# Side-chain variation in a minibinder against a monooxygenase

The target is a monooxygenase from the Terrabacteria group.

Target sequence: MDHPVGPVLRMCDEVESVVAAIRDDNPDIDIDVVDRGSYVRVQGPGRVRVTEASLQRHLGPAFELRSLQTMLSSFAGRIHTSSDEISWEWATKREGARA

Starting minibinder: EEDDEDDEDDPFFFPKDRSIAAAQVAGLMIYLARKRGGSLRISKKKLFRIGYRIYKRAKRRVRRLRRRNPNLSEWELIDRYNDYKIEDVLKAIQ

The two are predicted to dock like this:
């Protein structure tokens, strides 16, 4: 897997639902889920996203995107957060140094 | 050899919010205590204080590990960060 990025979730009862939401929002890439016992690595190539809408479909309409932050023990890549989406993106940009 | 830490010291998410950092570790303590068939005998306030202390220690250990082992990948550092947290969580809930 080239440039693996994504969230690391502390183990809790909601993990399977969050993984399902992530898979829904990334249908065209390979999402690799590595269960480490006390935490779960969720990784995909280059960019991984998850939306509040998909989280709510799996966790209920009252689930808020910001509640995912209490499950994020760490992550790989550059994190981007909006009002309705969180994404993780591989960043090797050198445009500031050359361009 | 120490220049990389000053520029890009945190390649992965460390909670900046004290409440979020504490809640992540506290949630793990509750979860693991429940899995072994018990419950914690710790007040919510103390649980969050312990959780934040565990987070801070794990973060310091990872930063040191990266300085001493600059070839470790981002995912190796993530694994160690979480392992350091679990180590202290297990001591705290015994």

All structures and binding changes described here are computational predictions, not measurements.

## 1. W75A

Binder W75, in helix 3, lies against target P4, V5, V8, R41, Q43 and A76 and hydrogen-bonds to the P4 backbone. In the W75A variant, predicted recognition of the target is poorer, so the starting design remains the incumbent, the best so far. Alanine only grazes target R41 and the binder shifts, suggesting that the broad indole ring anchors it.

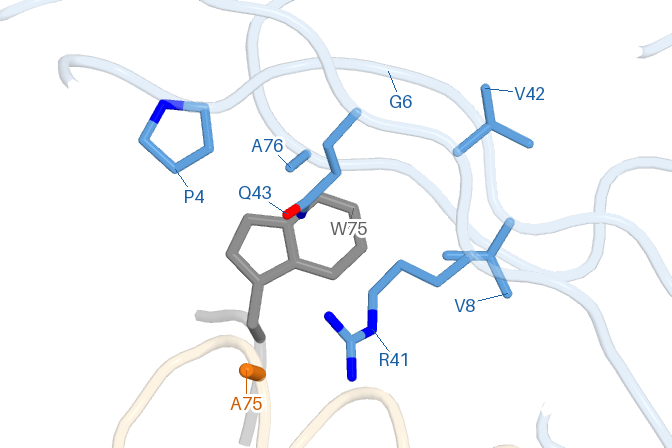
W75A, with the old side chain gray, the new one orange, and nearby target residues, including P4, V8 and R41, blue. These views use one predicted model apiece and draw its polar contacts as dashes; some don't hold up in repeat predictions, and the text doesn't count them.

## 2. I78L and K85Y

In helix 3, binder I78 rests on target V8 and A76, while binder K85 skims target S73. If I78L and K85Y are introduced, the prediction is impaired binding. Tyrosine settles against target S73, but leucine makes only glancing contacts and binder W75 loses target V8. Looser hydrophobic packing may be responsible, though neither mutation is tested alone.

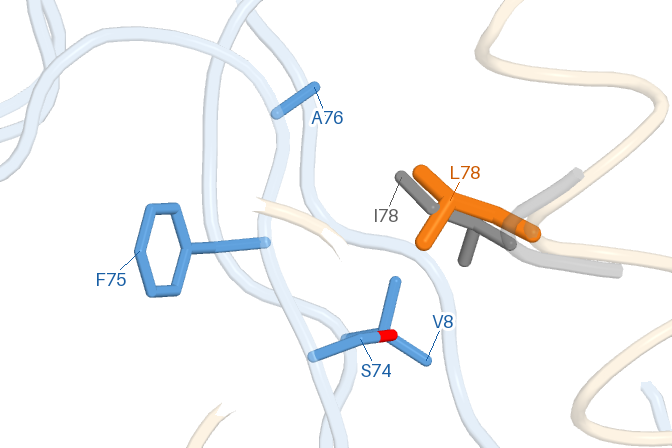
I78L beside target V8, S74, F75 and A76.

## 3. Y31I and W75E

Y31I replaces a helix 1 ring touching target M11 and C12, and W75E replaces the indole spanning the patch around target P4. Predicted binding moves downward. Isoleucine meets target R10 instead, glutamate retains only target P4 and R41, and the shifted binder loses its R34 salt bridge to target D13. Losing either aromatic surface could contribute.

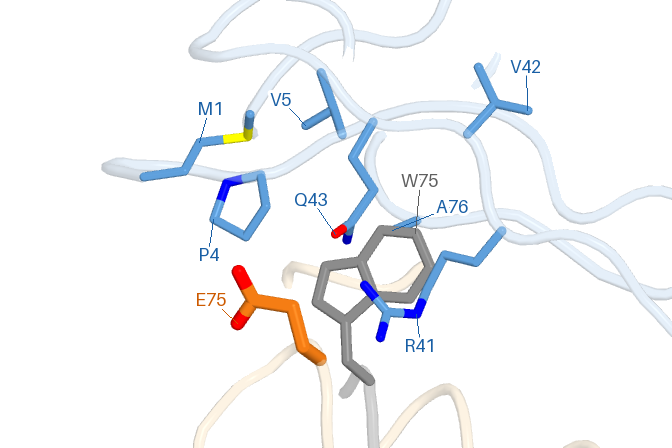
W75E near target P4, V5, R41, Q43 and A76.

## 4. E74A

Binder E74 contacts target A76 and hydrogen-bonds to the backbone of target G77. The E74A variant is predicted to perform on par with the incumbent. Alanine makes no lasting contact, so these interactions appear dispensable.

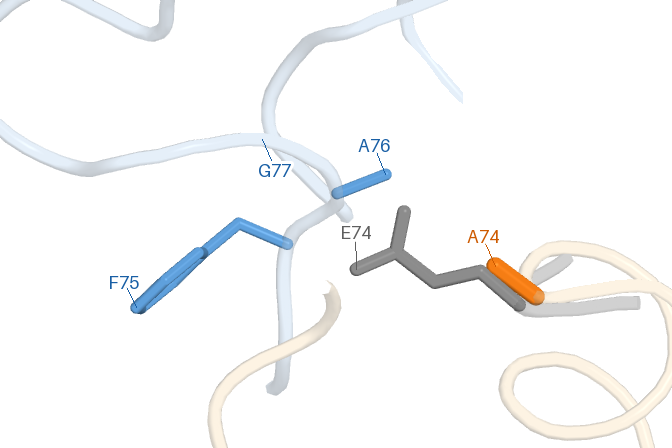
E74A beside target F75, A76 and G77.

## 5. D79Y

Binder D79 forms a hydrogen bond with target Y39 and a salt bridge with target R41. In the D79Y variant, modelled recognition is far poorer. The binder cannot be placed reliably, so its contacts are unknown. Tyrosine probably cannot reproduce the pairing of a short, negative side chain with arginine.

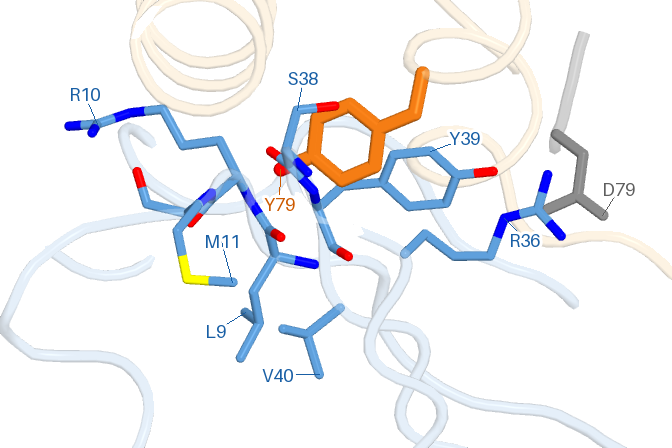
D79Y laid onto the earlier design's pose, near target R10, R36, S38 and Y39.

## 6. P11H

Binder P11, in the loop before helix 1, has no steady partner on the target. With P11H, the computed verdict is no change in binding. Histidine touches target K93 and forms a backbone-to-backbone hydrogen bond with target G77, so added contacts need not bring a benefit.

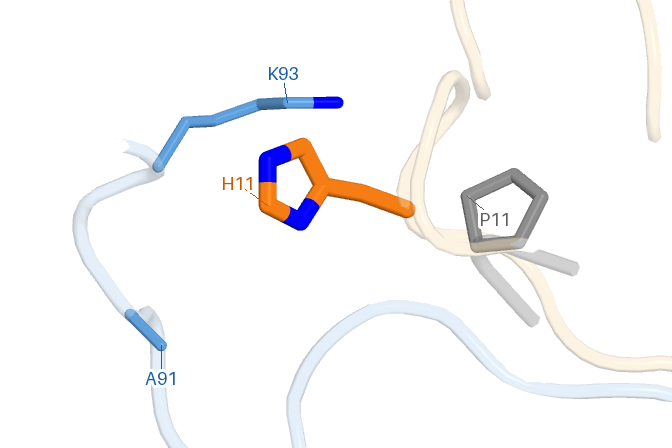
P11H beside target A91 and K93.

## 7. I20V

I20V shortens a helix 1 side chain that leans on target Q69. Predicted binding moves in neither direction. Valine only brushes target Q69 and T70, suggesting that close packing here matters little.

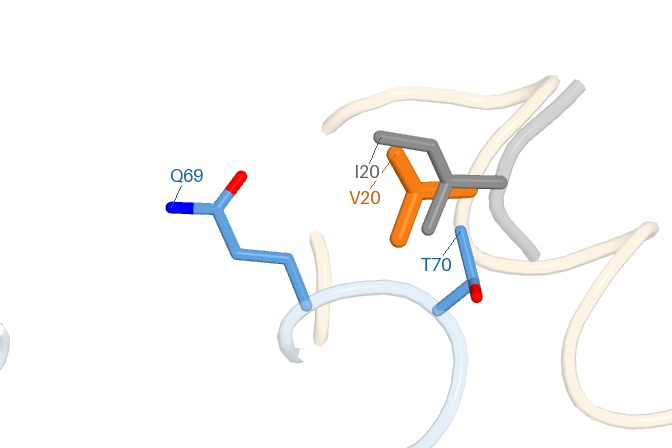
I20V beside target Q69 and T70.

## 8. W75D and D83W

W75D removes the indole from the patch around target P4, while D83W enlarges a helix 3 residue that scarcely reaches target R36 and Y39. The variant is predicted to perform far worse than the incumbent. No dependable bound arrangement emerges. Losing the indole is a likely cause, given round 1, but the added bulk at binder position 83 may contribute.

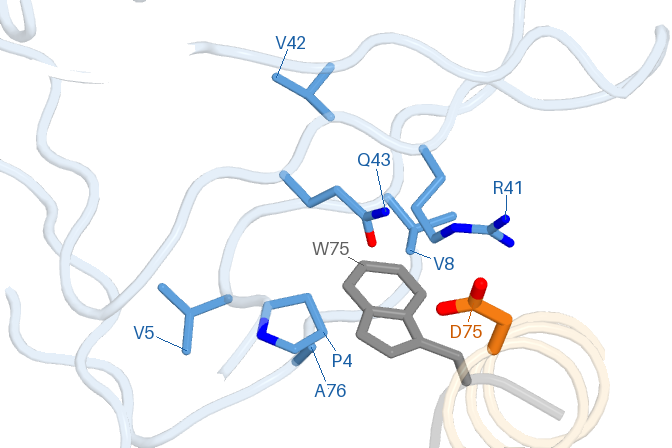
W75D near target P4, V8, R41 and A76.

## 9. F13T and I20V

Binder F13, in the loop, lies against target S74 and F75, and binder I20 against target Q69. In the variant combining F13T and I20V, predicted recognition is intact. Threonine retains target F75, valine retains target Q69, and binder K85 gains a hydrogen bond to target S73. The smaller side chains apparently suffice.

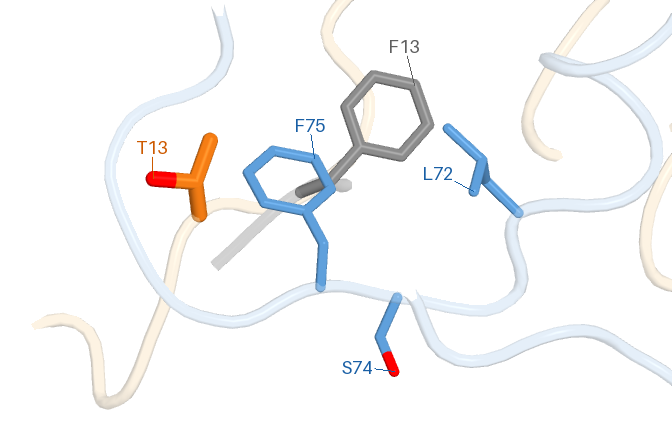
F13T beside target L72, S74 and F75.

## 10. D79V

D79V replaces the binder carboxylate that engages target Y39 and R41. The predicted verdict is severely impaired binding, and no trustworthy placement is found. Since small valine and large tyrosine both fare badly, lost charge and hydrogen-bond geometry are likelier explanations than size.

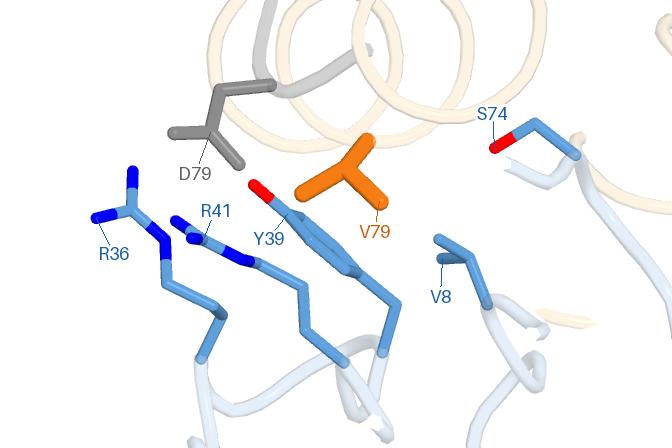
D79V laid onto the earlier design's pose, near target R36, Y39 and R41.

## 11. Y31L and I86Y

Y31L removes the ring contacting target M11 and C12, and I86Y enlarges a helix 3 residue resting on target S38. The direction of computed binding is downward. Tyrosine keeps target S38, but leucine finds no stable partner, and the links from binder R34 to target D13 and binder N82 to target S74 disappear. The resemblance to round 3 implicates the missing ring, although neither round isolates it.

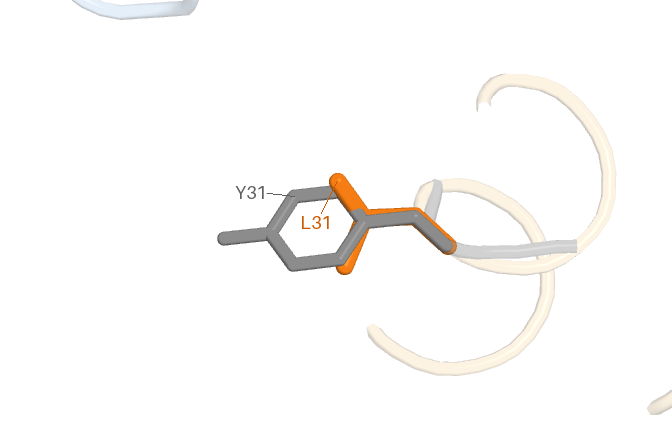
Y31L, with the old binder laid onto the new pose and no target residue close enough to draw.

## 12. R34W

Binder R34, in helix 1, forms a salt bridge with target D13. The R34W variant is expected to perform worse than the incumbent. Tryptophan makes no persistent contact, and a new bridge from binder D79 to target R36 apparently fails to compensate for the lost charge pair.

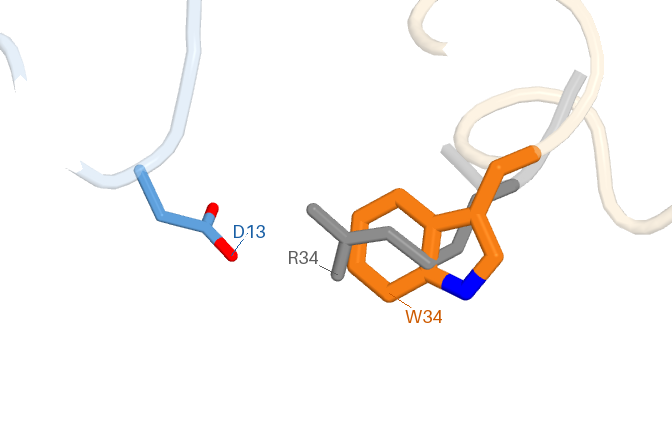
R34W beside target D13.

## 13. F13Q

F13Q puts a polar side chain in place of the binder ring touching target S74 and F75. Modelled recognition remains intact. Glutamine only skims target F75, again suggesting that the ring offers little net benefit.

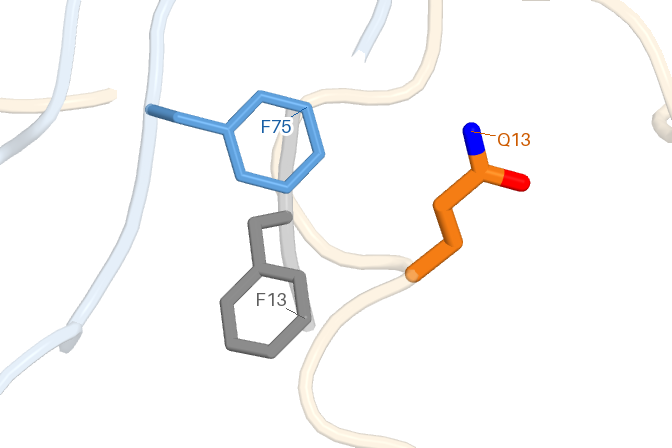
F13Q near target F75, with the old binder laid onto the new pose.

## 14. F13V

F13V exchanges the same ring, against target S74 and F75, for a small, branched hydrophobic group. The predicted verdict is a large improvement in binding, and this variant replaces the starting design as the incumbent.

Valine itself has no steady target contact. Instead, the backbone of binder F12 hydrogen-bonds to target S74, and binder F14 settles against target L72 and F75. Valine may favor a loop shape that presents its neighbors better. Ring removal alone seems insufficient, because glutamine gives no gain, nor does threonine alongside I20V.

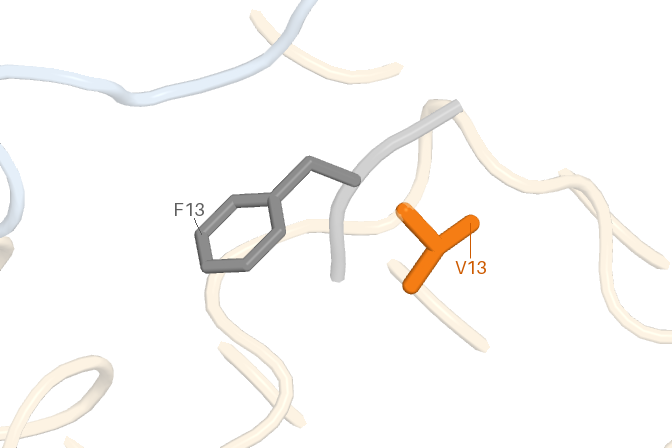
F13V, with the old binder laid onto the new pose and no target residue near enough to draw.

## 15. F12K

F12K, made with F13V in place, alters the binder residue whose backbone now bonds to target S74. Predicted binding moves downward. Lysine lies against target F75 and forms a backbone-to-backbone bond with it, while binder V13 takes over the bond to target S74. Binder F14 loses target L72 and F75, so the loop may have slipped into a less favorable alignment.

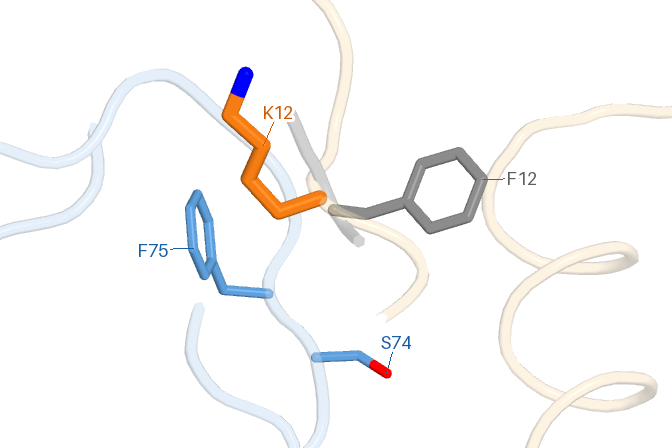
F12K beside target S74 and F75.

## 16. P11Y and L32Y

Binder P11 grazes target F75, and binder L32, in helix 1, grazes target S38. With P11Y and L32Y, the variant is predicted to perform far worse than the incumbent. Binder Y11 brushes target F75 and R78, while binder Y32 contacts target S38 and hydrogen-bonds to the target G37 backbone. Binder K85 loses its bond to the target S73 backbone, but the contacts do not explain so large a decline.

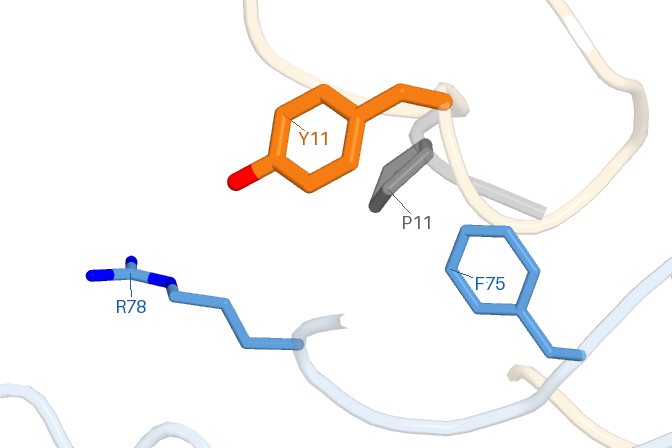
P11Y beside target F75 and R78.

## 17. Q24V

Binder Q24, in helix 1, touches target R10, T70 and S73. Its backbone hydrogen-bonds to target R10, and its side chain to the backbones of target Q69 and L72. In the Q24V variant, computed recognition is intact, and the incumbent stays. Valine loses those bonds but fits against target R10, T70, L72 and S73, and binder K85 gains a hydrogen bond to S73, which together may offset the loss.

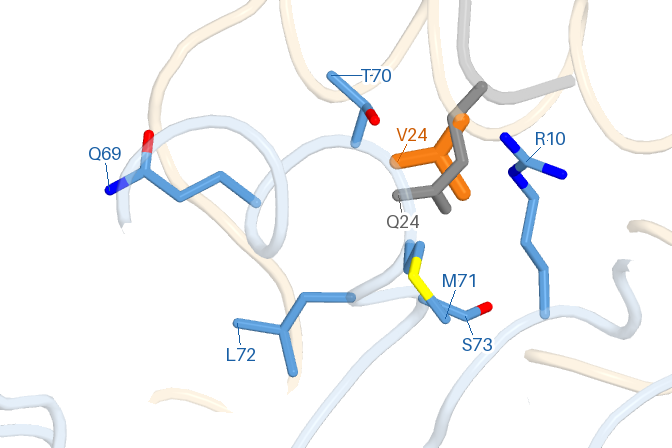
Q24V near target R10, T70, L72 and S73.

## 18. Q24R and G27D

Q24R replaces the glutamine bonded to target R10, Q69 and L72, while G27D adds a side chain where helix 1 just reaches target R10. If both are introduced, the prediction is greatly impaired binding. Arginine keeps the bonds to target Q69 and L72, and aspartate forms a salt bridge with target R10. However, the backbone bonds from binder position 24 to target R10 and from binder F12 to target S74 vanish. Crowding or charge burial may outweigh the new bridge, and either mutation could be responsible.

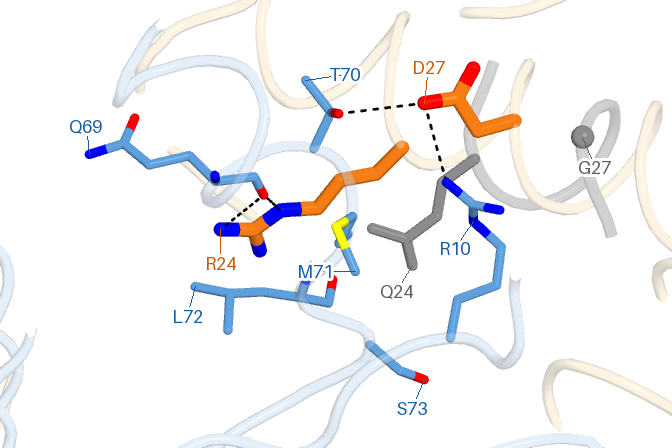
Q24R and G27D near target R10, Q69, T70 and L72.

## 19. Q24N and I86T

Q24N shortens the amide side chain that reaches the backbones of target Q69 and L72, and I86T introduces a hydroxyl where isoleucine touches target S38 and Y39. Predicted binding moves upward, and both mutations join F13V in the incumbent.

Asparagine keeps its backbone bond to target R10 and hydrogen-bonds to target S73 and the target T70 backbone. Threonine hydrogen-bonds to target S38. Binder V13, L28 and N82 gain contacts with target F75, S74 or S38: valine meets F75, leucine meets S38, and N82 bonds to S74. The loop contacts gained in round 14 are lost. Short polar groups plausibly suit these serine-bearing surfaces, but neither mutation can be credited alone.

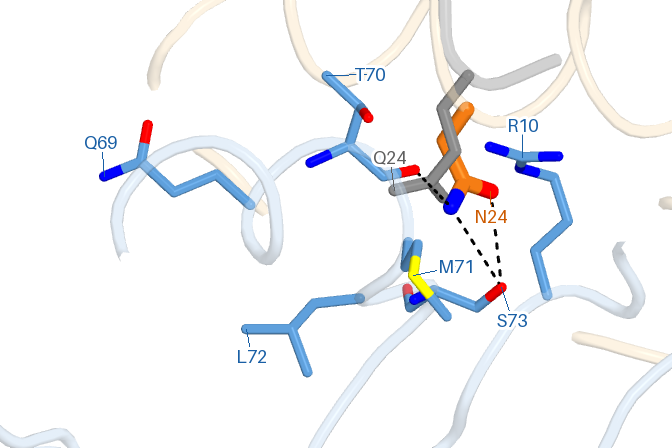
Q24N near target R10, T70, L72 and S73.

## What the target favors

The best design overall carries F13V, Q24N and I86T. It has a confidently modelled interface and is predicted to bind far better than the starting design.

Final sequence: EEDDEDDEDDPFVFPKDRSIAAANVAGLMIYLARKRGGSLRISKKKLFRIGYRIYKRAKRRVRRLRRRNPNLSEWELIDRYNDYKTEDVLKAIQ

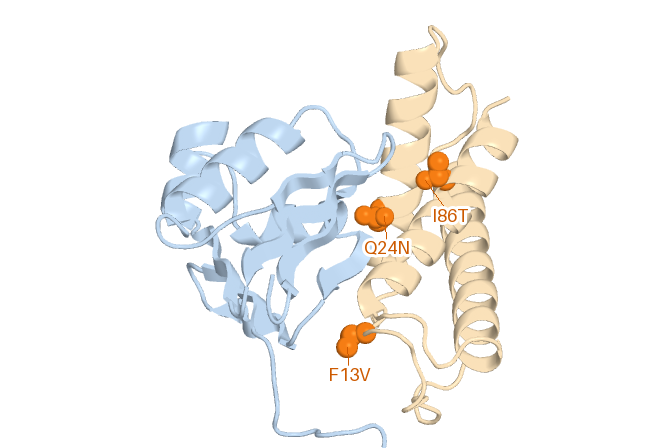
The final complex, with the target pale blue, the binder pale orange, and side chains that differ from the start as orange spheres.

The predictions favor an interface anchored by binder helix 3. Position 75 calls for a broad aromatic side chain, with tryptophan covering the patch around target P4, V8 and A76. Position 79 calls for aspartate, paired with target Y39 and R41. Binder Y31 and I78 seem worth keeping, although the evidence comes from paired mutations. Arginine is preferred to tryptophan at binder position 34, though its salt bridge is not among the final contacts.

Around these anchors, the predictions favor compact binder residues: valine at loop position 13, apparently acting through its neighbors, and asparagine at 24 together with threonine at 86, bonding to target S73 and S38 respectively. Binder positions 20 and 74 tolerate smaller side chains.

The changes to avoid are removing either anchor, placing lysine at binder position 12, and introducing the bulkier pairs P11Y with L32Y or Q24R with G27D, both of which add contacts yet sharply weaken predicted binding.